The target is a phage tail assembly protein from Fretibacterium, or possibly one domain of it. Its binding site is largely helical, with exposed nonpolar side chains bordered by acidic and basic ones.

Target sequence: MQIKLSHPVVSDGTELRVLNLRRPKVRDVLLAAKIGGTDEEKEIRVLANLCEVAPDVVEELDMADYKKLQDGYRSFFEEDGRA

The starting binder is a helical miniprotein of 94 residues: MSSREFKELLRRALRGDRSAIRQIHERVERVLDVSEEELLSAVLAVIRSGSSFLYMAFMAVMYALSEEGEYSLEELREWLEALFEIIDEHAREQ

The two are predicted to dock like this:
Amino acid sequence: MQIKLSHPVVSDGTELRVLNLRRPKVRDVLLAAKIGGTDEEKEIRVLANLCEVAPDVVEELDMADYKKLQDGYRSFFEEDGRA
Amino acid sequence: MSSREFKELLRRALRGDRSAIRQIHERVERVLDVSEEELLSAVLAVIRSGSSFLYMAFMAVMYALSEEGEYSLEELREWLEALFEIIDEHAREQ
């Protein structure tokens, strides 16, 4: 799933305008939980893993773009209900 | 029950539908020995928490459970146990 950023972020000198969110697996969630921290920190780790970026890239996103990642995650579980 | 039907039950359960939760329990108890009341408590905890992470964990594990034959019973049991522990840890922090 391609997520276009309204507010690009710079990672290691490279401007990222798009993040690619892959379909989640149970392992993605359990690995994030195992590290610990707040639920927000765990969520950031899940989303970062699904986009294959470092967590600090997700932490630096505009909140509107972060919401796009949250909505993207939820959408993986809504498509199958259409029938 | 089909994977699609189970996923529809998950959406109803997250809205608090007790009938959906009871039906989900019938599938869950084949894998992990938990009571209907324990499952109800966990679902309500996910709903009431407002936590995106608890939602992420709940849906990922339940979707794996919906894919009949895709995973071993041992894998599904371990994942369900981990899910209940994640939810319980969050509840203790309240």

Binder helix 4 lies across the site, helix 5 covers target Val26, Leu30 and Ala33, and helix 1 reaches the acidic stretch after target Phe77. All structures and effects described here come from computation, not from experiment. Each mutant is built from the best design so far and compared with it, and its mutations, always in the binder, are dropped unless stated otherwise.

## Mutant 1

Lys7Arg, Glu8Lys, Phe53Leu and Glu89Leu come together. Lys7 pairs with target Asp80, while Phe53 nestles among target Val29, Ala33, Asp39, Lys42, Glu43 and Val46. The modelled interaction gets much weaker. Arg7 makes no lasting contact and Leu53 reaches only Lys42, suggesting that leucine cannot fill the ring's space.

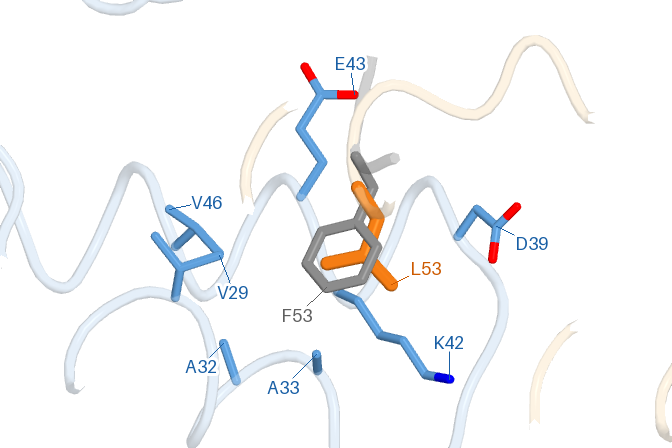
Phe53Leu near target Val29, Ala33, Lys42 and Val46, with the old side chain gray, the new one orange and target residues blue. Each close-up shows one of several predicted models, with close polar atoms joined by dashes; the text goes by what most predictions agree on, which may be fewer bonds.

## Mutant 2

Lys7Met, Ser52Thr, Tyr55Phe and Val61Gln alter the partner of target Asp80, the ring against target Arg74 and two marginal contacts. The set is predicted to be strongly deleterious. No reliable binding geometry emerges, so the cause is unclear.

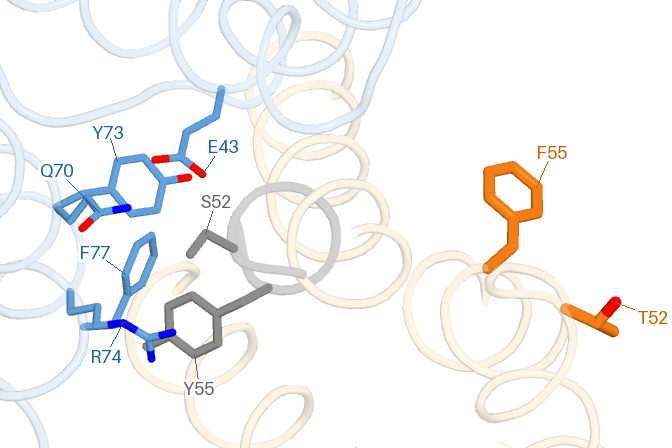
Tyr55Phe and Ser52Thr, overlaid on the earlier pose, near target Glu43, Gln70 and Arg74.

## Mutant 3

Arg4Phe and Tyr55Leu accompany Ala57Leu and Ala60Tyr, which replace alanines close to target Val29 and Val26, respectively. Predicted binding falls sharply, and the binder's placement becomes uncertain. The larger side chains may hold helix 4 off the surface.

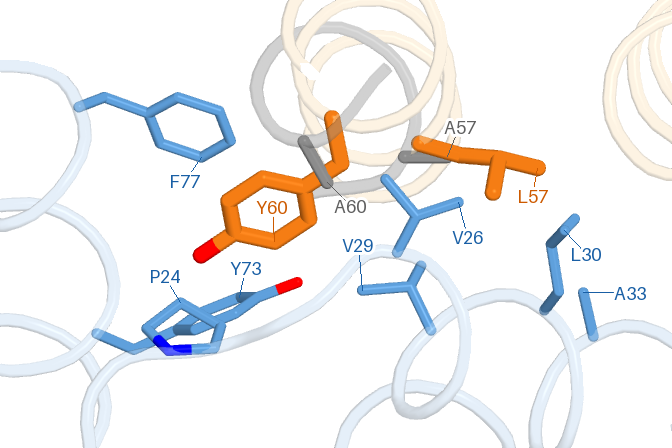
Ala60Tyr and Ala57Leu near target Val26, Val29 and Leu30.

## Mutant 4

The mutations are Lys7Arg, Arg11Glu, Met56Gln and Ala64Thr. Arg11 hydrogen-bonds to the backbone of target Phe77, and Met56 lies against target Glu43, Val46, Leu47 and Tyr73. The modelled interaction is far weaker, with no dependable arrangement. Glutamine's polar amide plausibly suits this mostly nonpolar pocket poorly.

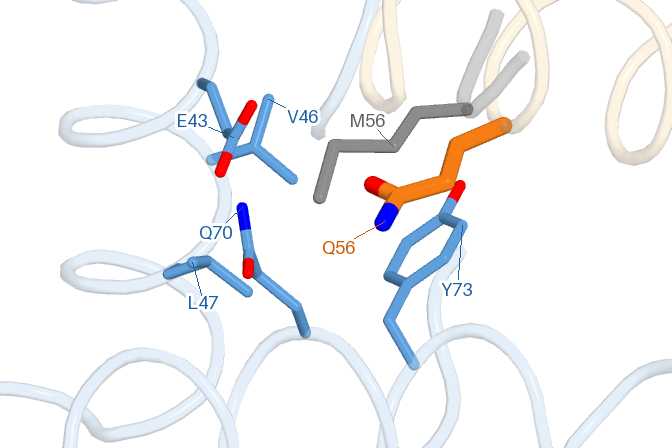
Met56Gln, overlaid on the earlier pose, near target Val46, Leu47 and Tyr73.

## Mutant 5

Arg4Lys, Glu8Asp, Arg11Met and Leu54His remove Arg11's bond to target Phe77 and replace a leucine that grazes target Asp39. A strongly deleterious effect is predicted. Met11 finds no steady partner and binder Phe53 loses target Glu43, but these modest changes hardly explain so large a drop.

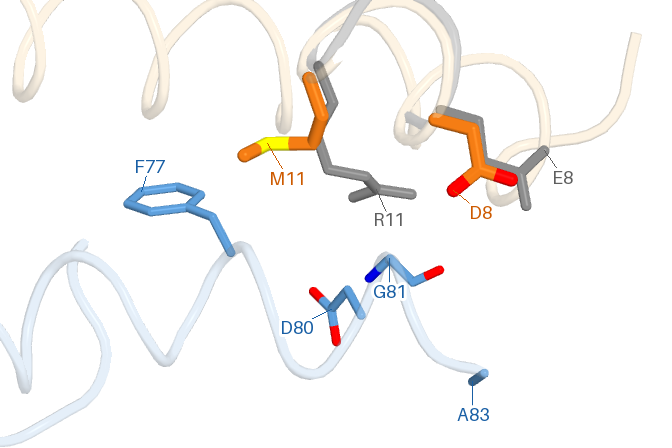
Arg11Met and Glu8Asp near target Phe77 and Asp80.

## Mutant 6

Ala42His lies away from the interface, Met59Leu changes a residue resting on target Phe77, and Ala64Gln one just reaching target Val26. The modelled interaction gets stronger, and this becomes the best design so far, with all three mutations kept.

Leu59 still meets Phe77, and Gln64 lies more fully against Val26. Binder Arg11 gains a salt bridge to target Glu79, and binder Ser52 a hydrogen bond to target Glu43. Leucine is less flexible than methionine and may cost less to fix in place, though its contribution is not isolated.

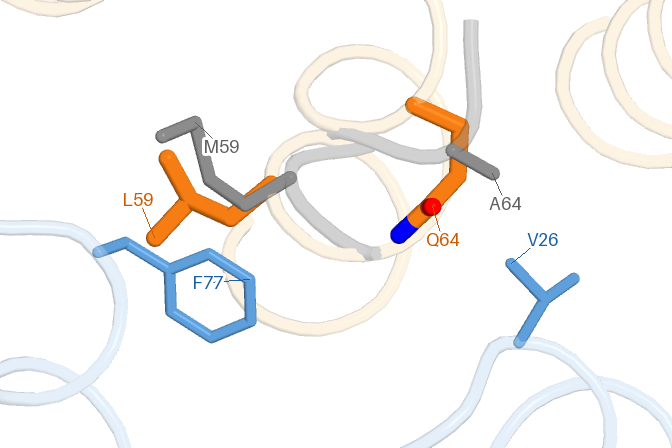
Met59Leu and Ala64Gln with target Phe77 and Val26.

## Mutant 7

Lys7Phe, Glu8Ile, Leu54Gln and Ile86Val are combined. Lys7 pairs with target Asp80, Glu8 sits near the like-charged target Glu79, and Ile86 covers target Ala33. Predicted binding is much weaker and the orientation unresolved. Any relief of repulsion may be outweighed by the lost charge pair and a shorter side chain over Ala33.

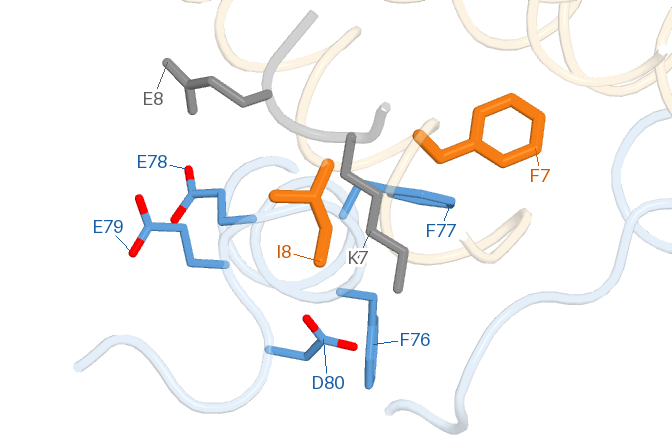
Lys7Phe and Glu8Ile, overlaid on the earlier pose, near target Phe77, Glu79 and Asp80.

## Mutant 8

His25Tyr, Glu68Pro and Leu73Glu replace residues without steady target contacts. The change is predicted to be neutral and is not kept. The new residues also stay clear of the target. Binder Arg11 loses its salt bridge to target Glu79, which therefore seems dispensable.

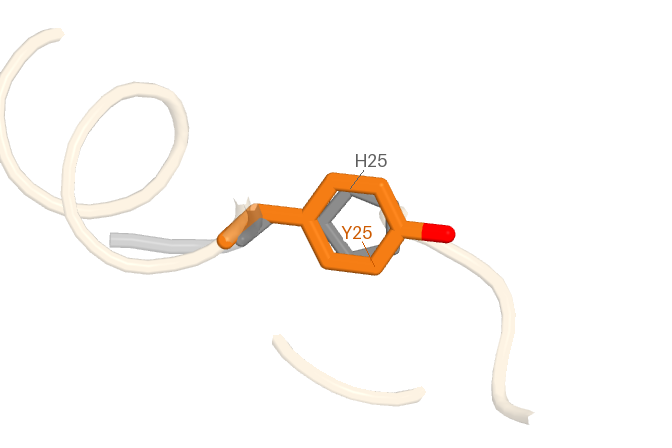
His25Tyr, with no target residue near enough to be drawn.

## Mutant 9

Arg4Gln and Glu8Tyr, both near target Glu79, join Phe53Leu in the pocket by target Val29 and Leu59Glu on target Phe77. The modelled interaction weakens greatly, and no trustworthy complex forms. Besides losing the ring at 53, this mutant sets a carboxylate against an aromatic face, probably a costly place to shed water.

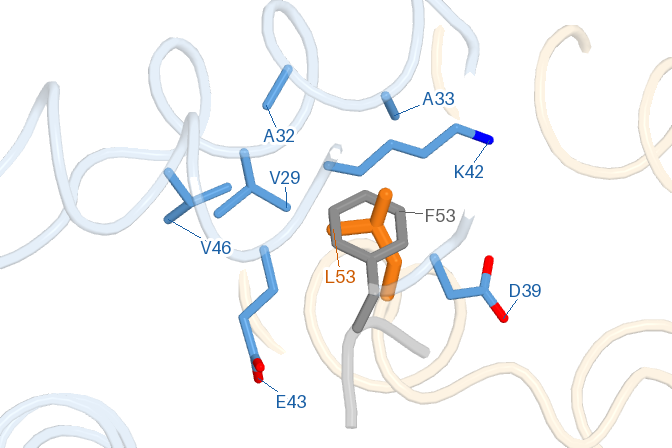
Phe53Leu near target Val29, Ala33, Lys42 and Val46.

## Mutant 10

Arg4Gln, Lys7Glu and Leu59Ile change residues meeting target Glu79, Asp80 and Phe77, respectively. They are predicted to be highly deleterious. Gln4 lies against Glu79 and Ile59 retains Phe77, but Glu7 brings negative charge close to Glu79, and binder Arg11 loses both its partners. Repulsion from the target's acidic tail is a likely contributor.

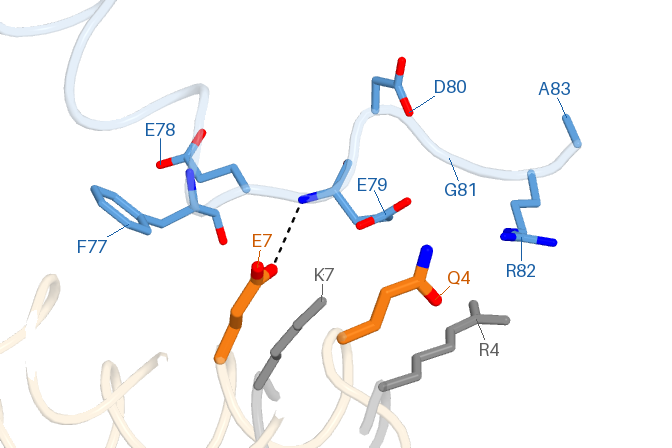
Lys7Glu and Arg4Gln near target Phe77, Glu78, Glu79 and Asp80.

## Mutant 11

Val31Gly and Glu68Asp lie outside the interface, while Ala60Gln replaces a methyl group now against target Val29. Modelled binding drops steeply, leaving the binder without a clear position. Glutamine may be too large here, and glycine could also destabilize helix 2.

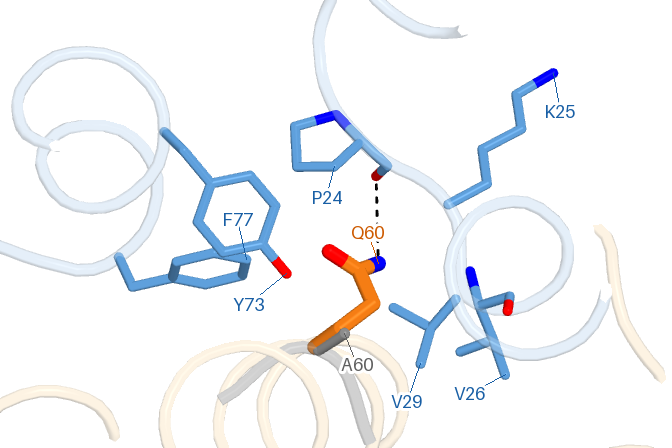
Ala60Gln near target Val26, Val29 and Phe77.

## Mutant 12

Arg4His, Ala57Phe and Ala82Ser affect light contacts with target Glu79 and Val29 and a closer one with target Leu30. The modelled interaction gets far weaker. His4 hydrogen-bonds to Glu79 and Phe57 reaches Val29 and Leu30, yet Ser82 only brushes Leu30 and binder Ile86 leaves target Ala33. The new ring may wedge helix 5 away.

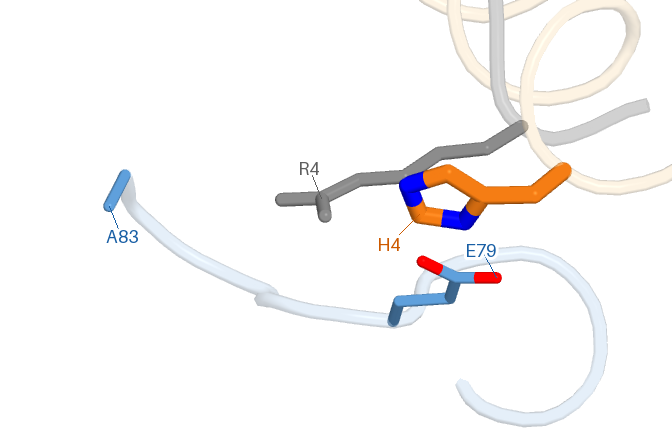
Arg4His near target Glu79 and Ala83.

## Mutant 13

Phe53Tyr and Met56Leu alter the residues seated by target Val29 and Tyr73, alongside the peripheral Val61Leu and Glu89Tyr. The prediction is strongly deleterious, with no credible docking. These conservative substitutions may fail on shape, since tyrosine adds a hydroxyl and leucine branches where methionine extends.

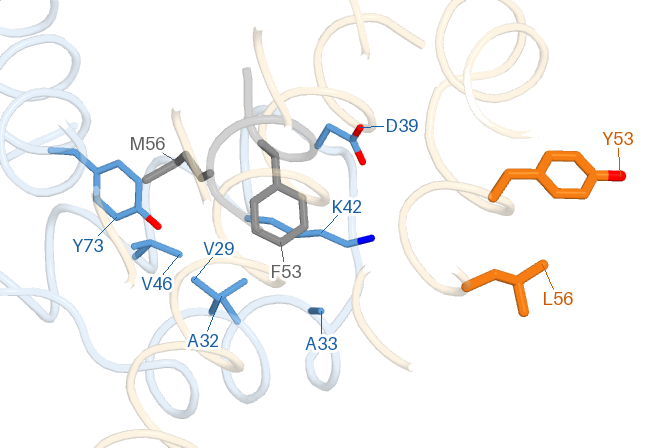
Phe53Tyr and Met56Leu, overlaid on the earlier pose, near target Val29, Asp39, Val46 and Tyr73.

## Mutant 14

Phe53Glu, Ala60Ile, Tyr63Leu and Ala82Gln replace residues on target Val29, Phe77 and Leu30, including Tyr63 with its hydrogen bonds to the target backbone. Predicted binding is greatly reduced and the geometry undefined. Among several possible causes, Glu53 would put an acid beside target Asp39 and Glu43.

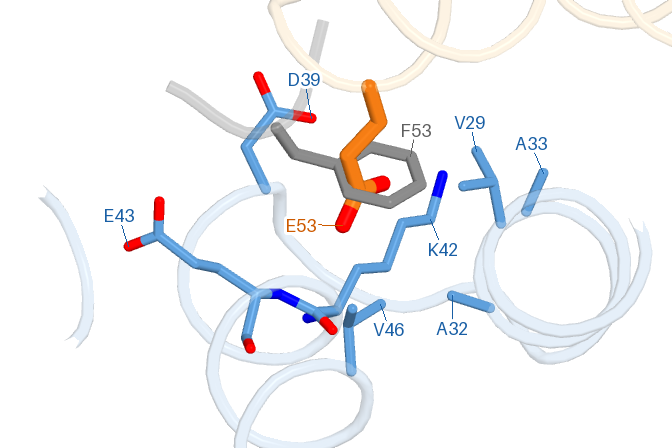
Phe53Glu near target Val29, Asp39, Lys42 and Glu43.

## Mutant 15

Arg4Phe and Arg11Asp remove positive charges near target Glu79, while Val61Arg and Glu89Pro change slight contacts with target Val26 and Lys42. The modelled interaction is much weaker, without a settled orientation. Asp11 may repel the acidic tail, and proline could disrupt helix 5.

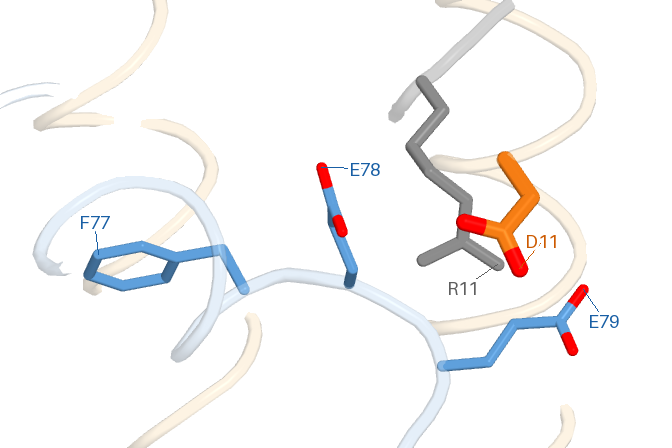
Arg11Asp, overlaid on the earlier pose, near target Phe77, Glu78 and Glu79.

## Mutant 16

Tyr55Glu replaces the ring on target Arg74, Met62Ile lies off the interface, and Gln64Ala and Trp79Asn shrink two residues on target Val26. The combination is predicted to be beneficial. All four mutations carry forward in the new best design so far.

Glu55 still lies along Arg74 and adds a salt bridge, while binder Ser52 gains a hydrogen bond to the same arginine. Asn79 keeps contact with Val26, which Ala64 only grazes. Binder Lys7 trades target Asp80 for Phe77 and Glu78, and binder Arg11 loses its bonds. The polar pairing around Arg74 plausibly outweighs these losses, though no mutation is tested alone.

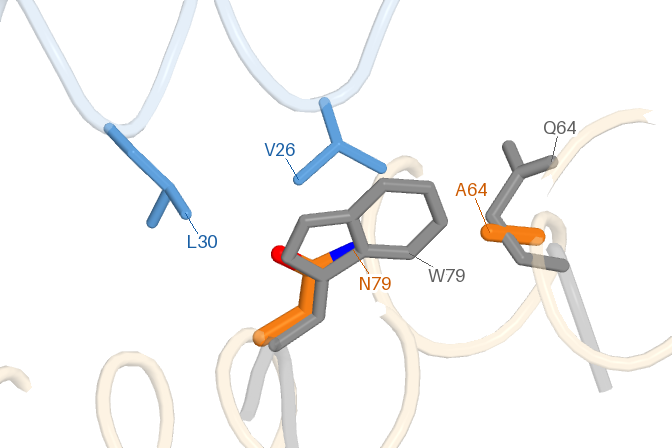
Trp79Asn and Gln64Ala near target Val26 and Leu30.

## Mutant 17

Glu55Pro, Leu59Phe and Ala82Ser change the partners of target Arg74, Phe77 and Leu30. Modelled binding weakens severely, and the complex cannot be placed reliably. Proline cannot form the salt bridge and may distort helix 4, while phenylalanine could crowd Phe77.

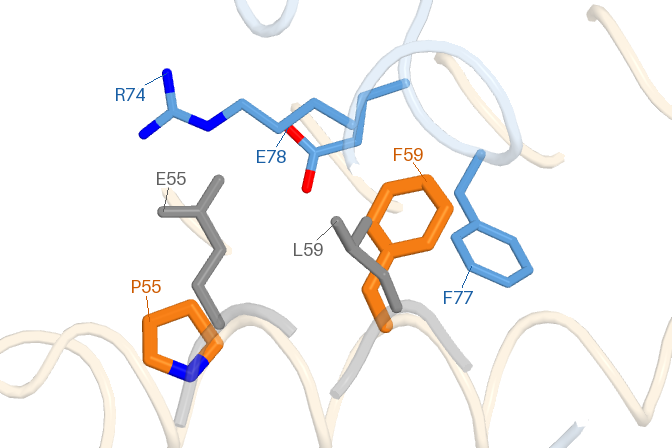
Leu59Phe and Glu55Pro near target Arg74 and Phe77.

## Mutant 18

Ser52Trp replaces the hydroxyl bonded to target Glu43 and Arg74, and Leu59Ala and Tyr63Ala trim two residues on target Phe77. The effect is predicted to be very deleterious. Trp52 spreads over target Glu43, Gln70, Tyr73 and Arg74 without those hydrogen bonds, and binder Met56 loses Gln70. Both alanines still touch Phe77 but presumably bury less of it.

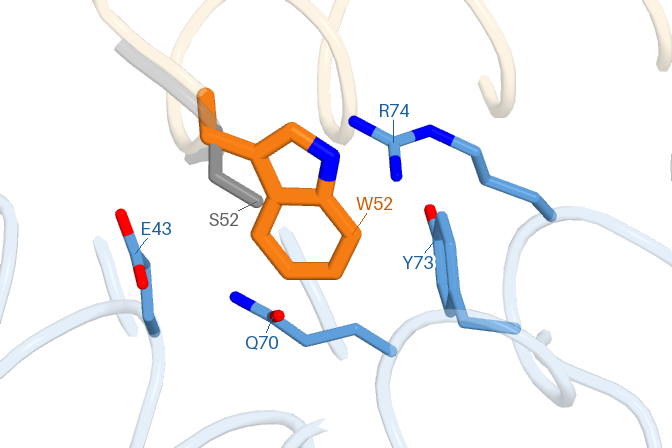
Ser52Trp near target Glu43, Gln70, Tyr73 and Arg74.

## Mutant 19

Ser51His removes a hydroxyl bonded to target Asp39, while Phe53Tyr and Met56His change the residues against target Val46 and Leu47. The modelled interaction gets much weaker, and no convincing arrangement is found. Rigid rings bearing polar atoms probably fit these pockets poorly.

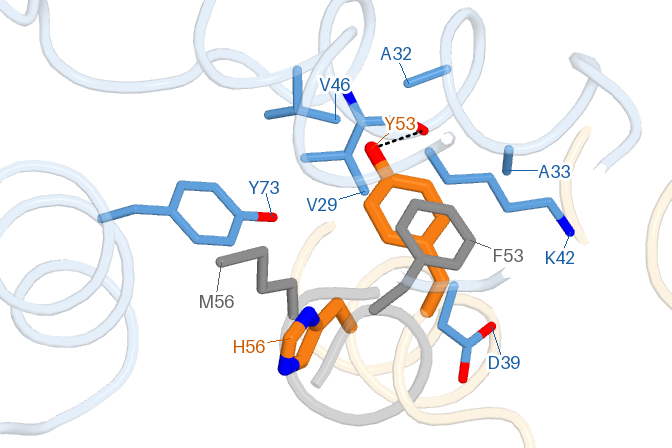
Phe53Tyr and Met56His, overlaid on the earlier pose, near target Val29, Asp39, Val46 and Tyr73.

## What the target asks of a binder

The best design overall is mutant 16, with a confidently modelled interface and much stronger predicted binding than the start. It carries Ala42His, Tyr55Glu, Met59Leu, Met62Ile and Trp79Asn.

Final sequence: MSSREFKELLRRALRGDRSAIRQIHERVERVLDVSEEELLSHVLAVIRSGSSFLEMAFLAVIYALSEEGEYSLEELRENLEALFEIIDEHAREQ

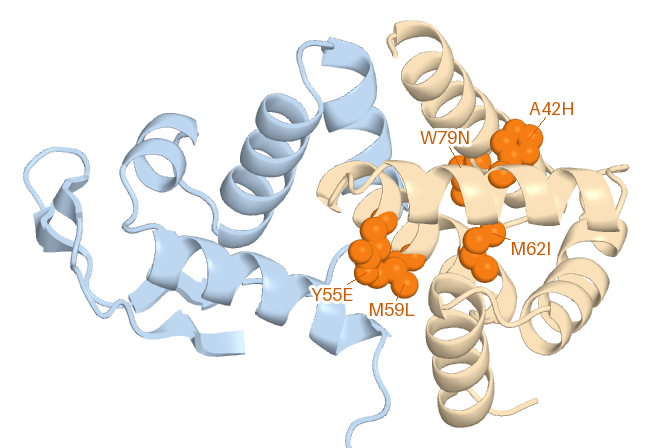
The final complex, with the target pale blue, the binder pale orange and side chains that differ from the start as orange spheres.

Because mutations come in groups, each preference is an inference. The predictions favor a close-fitting nonpolar core on helix 4: Phe53 in the pocket lined by target Val29, Ala33 and Val46, flexible Met56 against target Leu47 and Tyr73, and Leu59 and Tyr63 on target Phe77. Binder Ala82 and Ile86 extend this core over target Leu30 and Ala33.

At the rim, they favor complementary polar groups. Binder Ser51 and His90 bond to target Asp39, Ser52 links target Glu43 and Arg74, and Glu55 pairs with Arg74. Binder Glu70 pairs with target Lys25, and binder Tyr71 bonds to the backbone of target Val26. Basic residues on helix 1 suit the acidic tail, although the particular salt bridges can shift.

The predictions disfavor replacing Phe53 or Met56, even conservatively, enlarging Ala57 or Ala60, putting acids at binder positions 7, 11 or 59, and introducing proline into the contacting helices.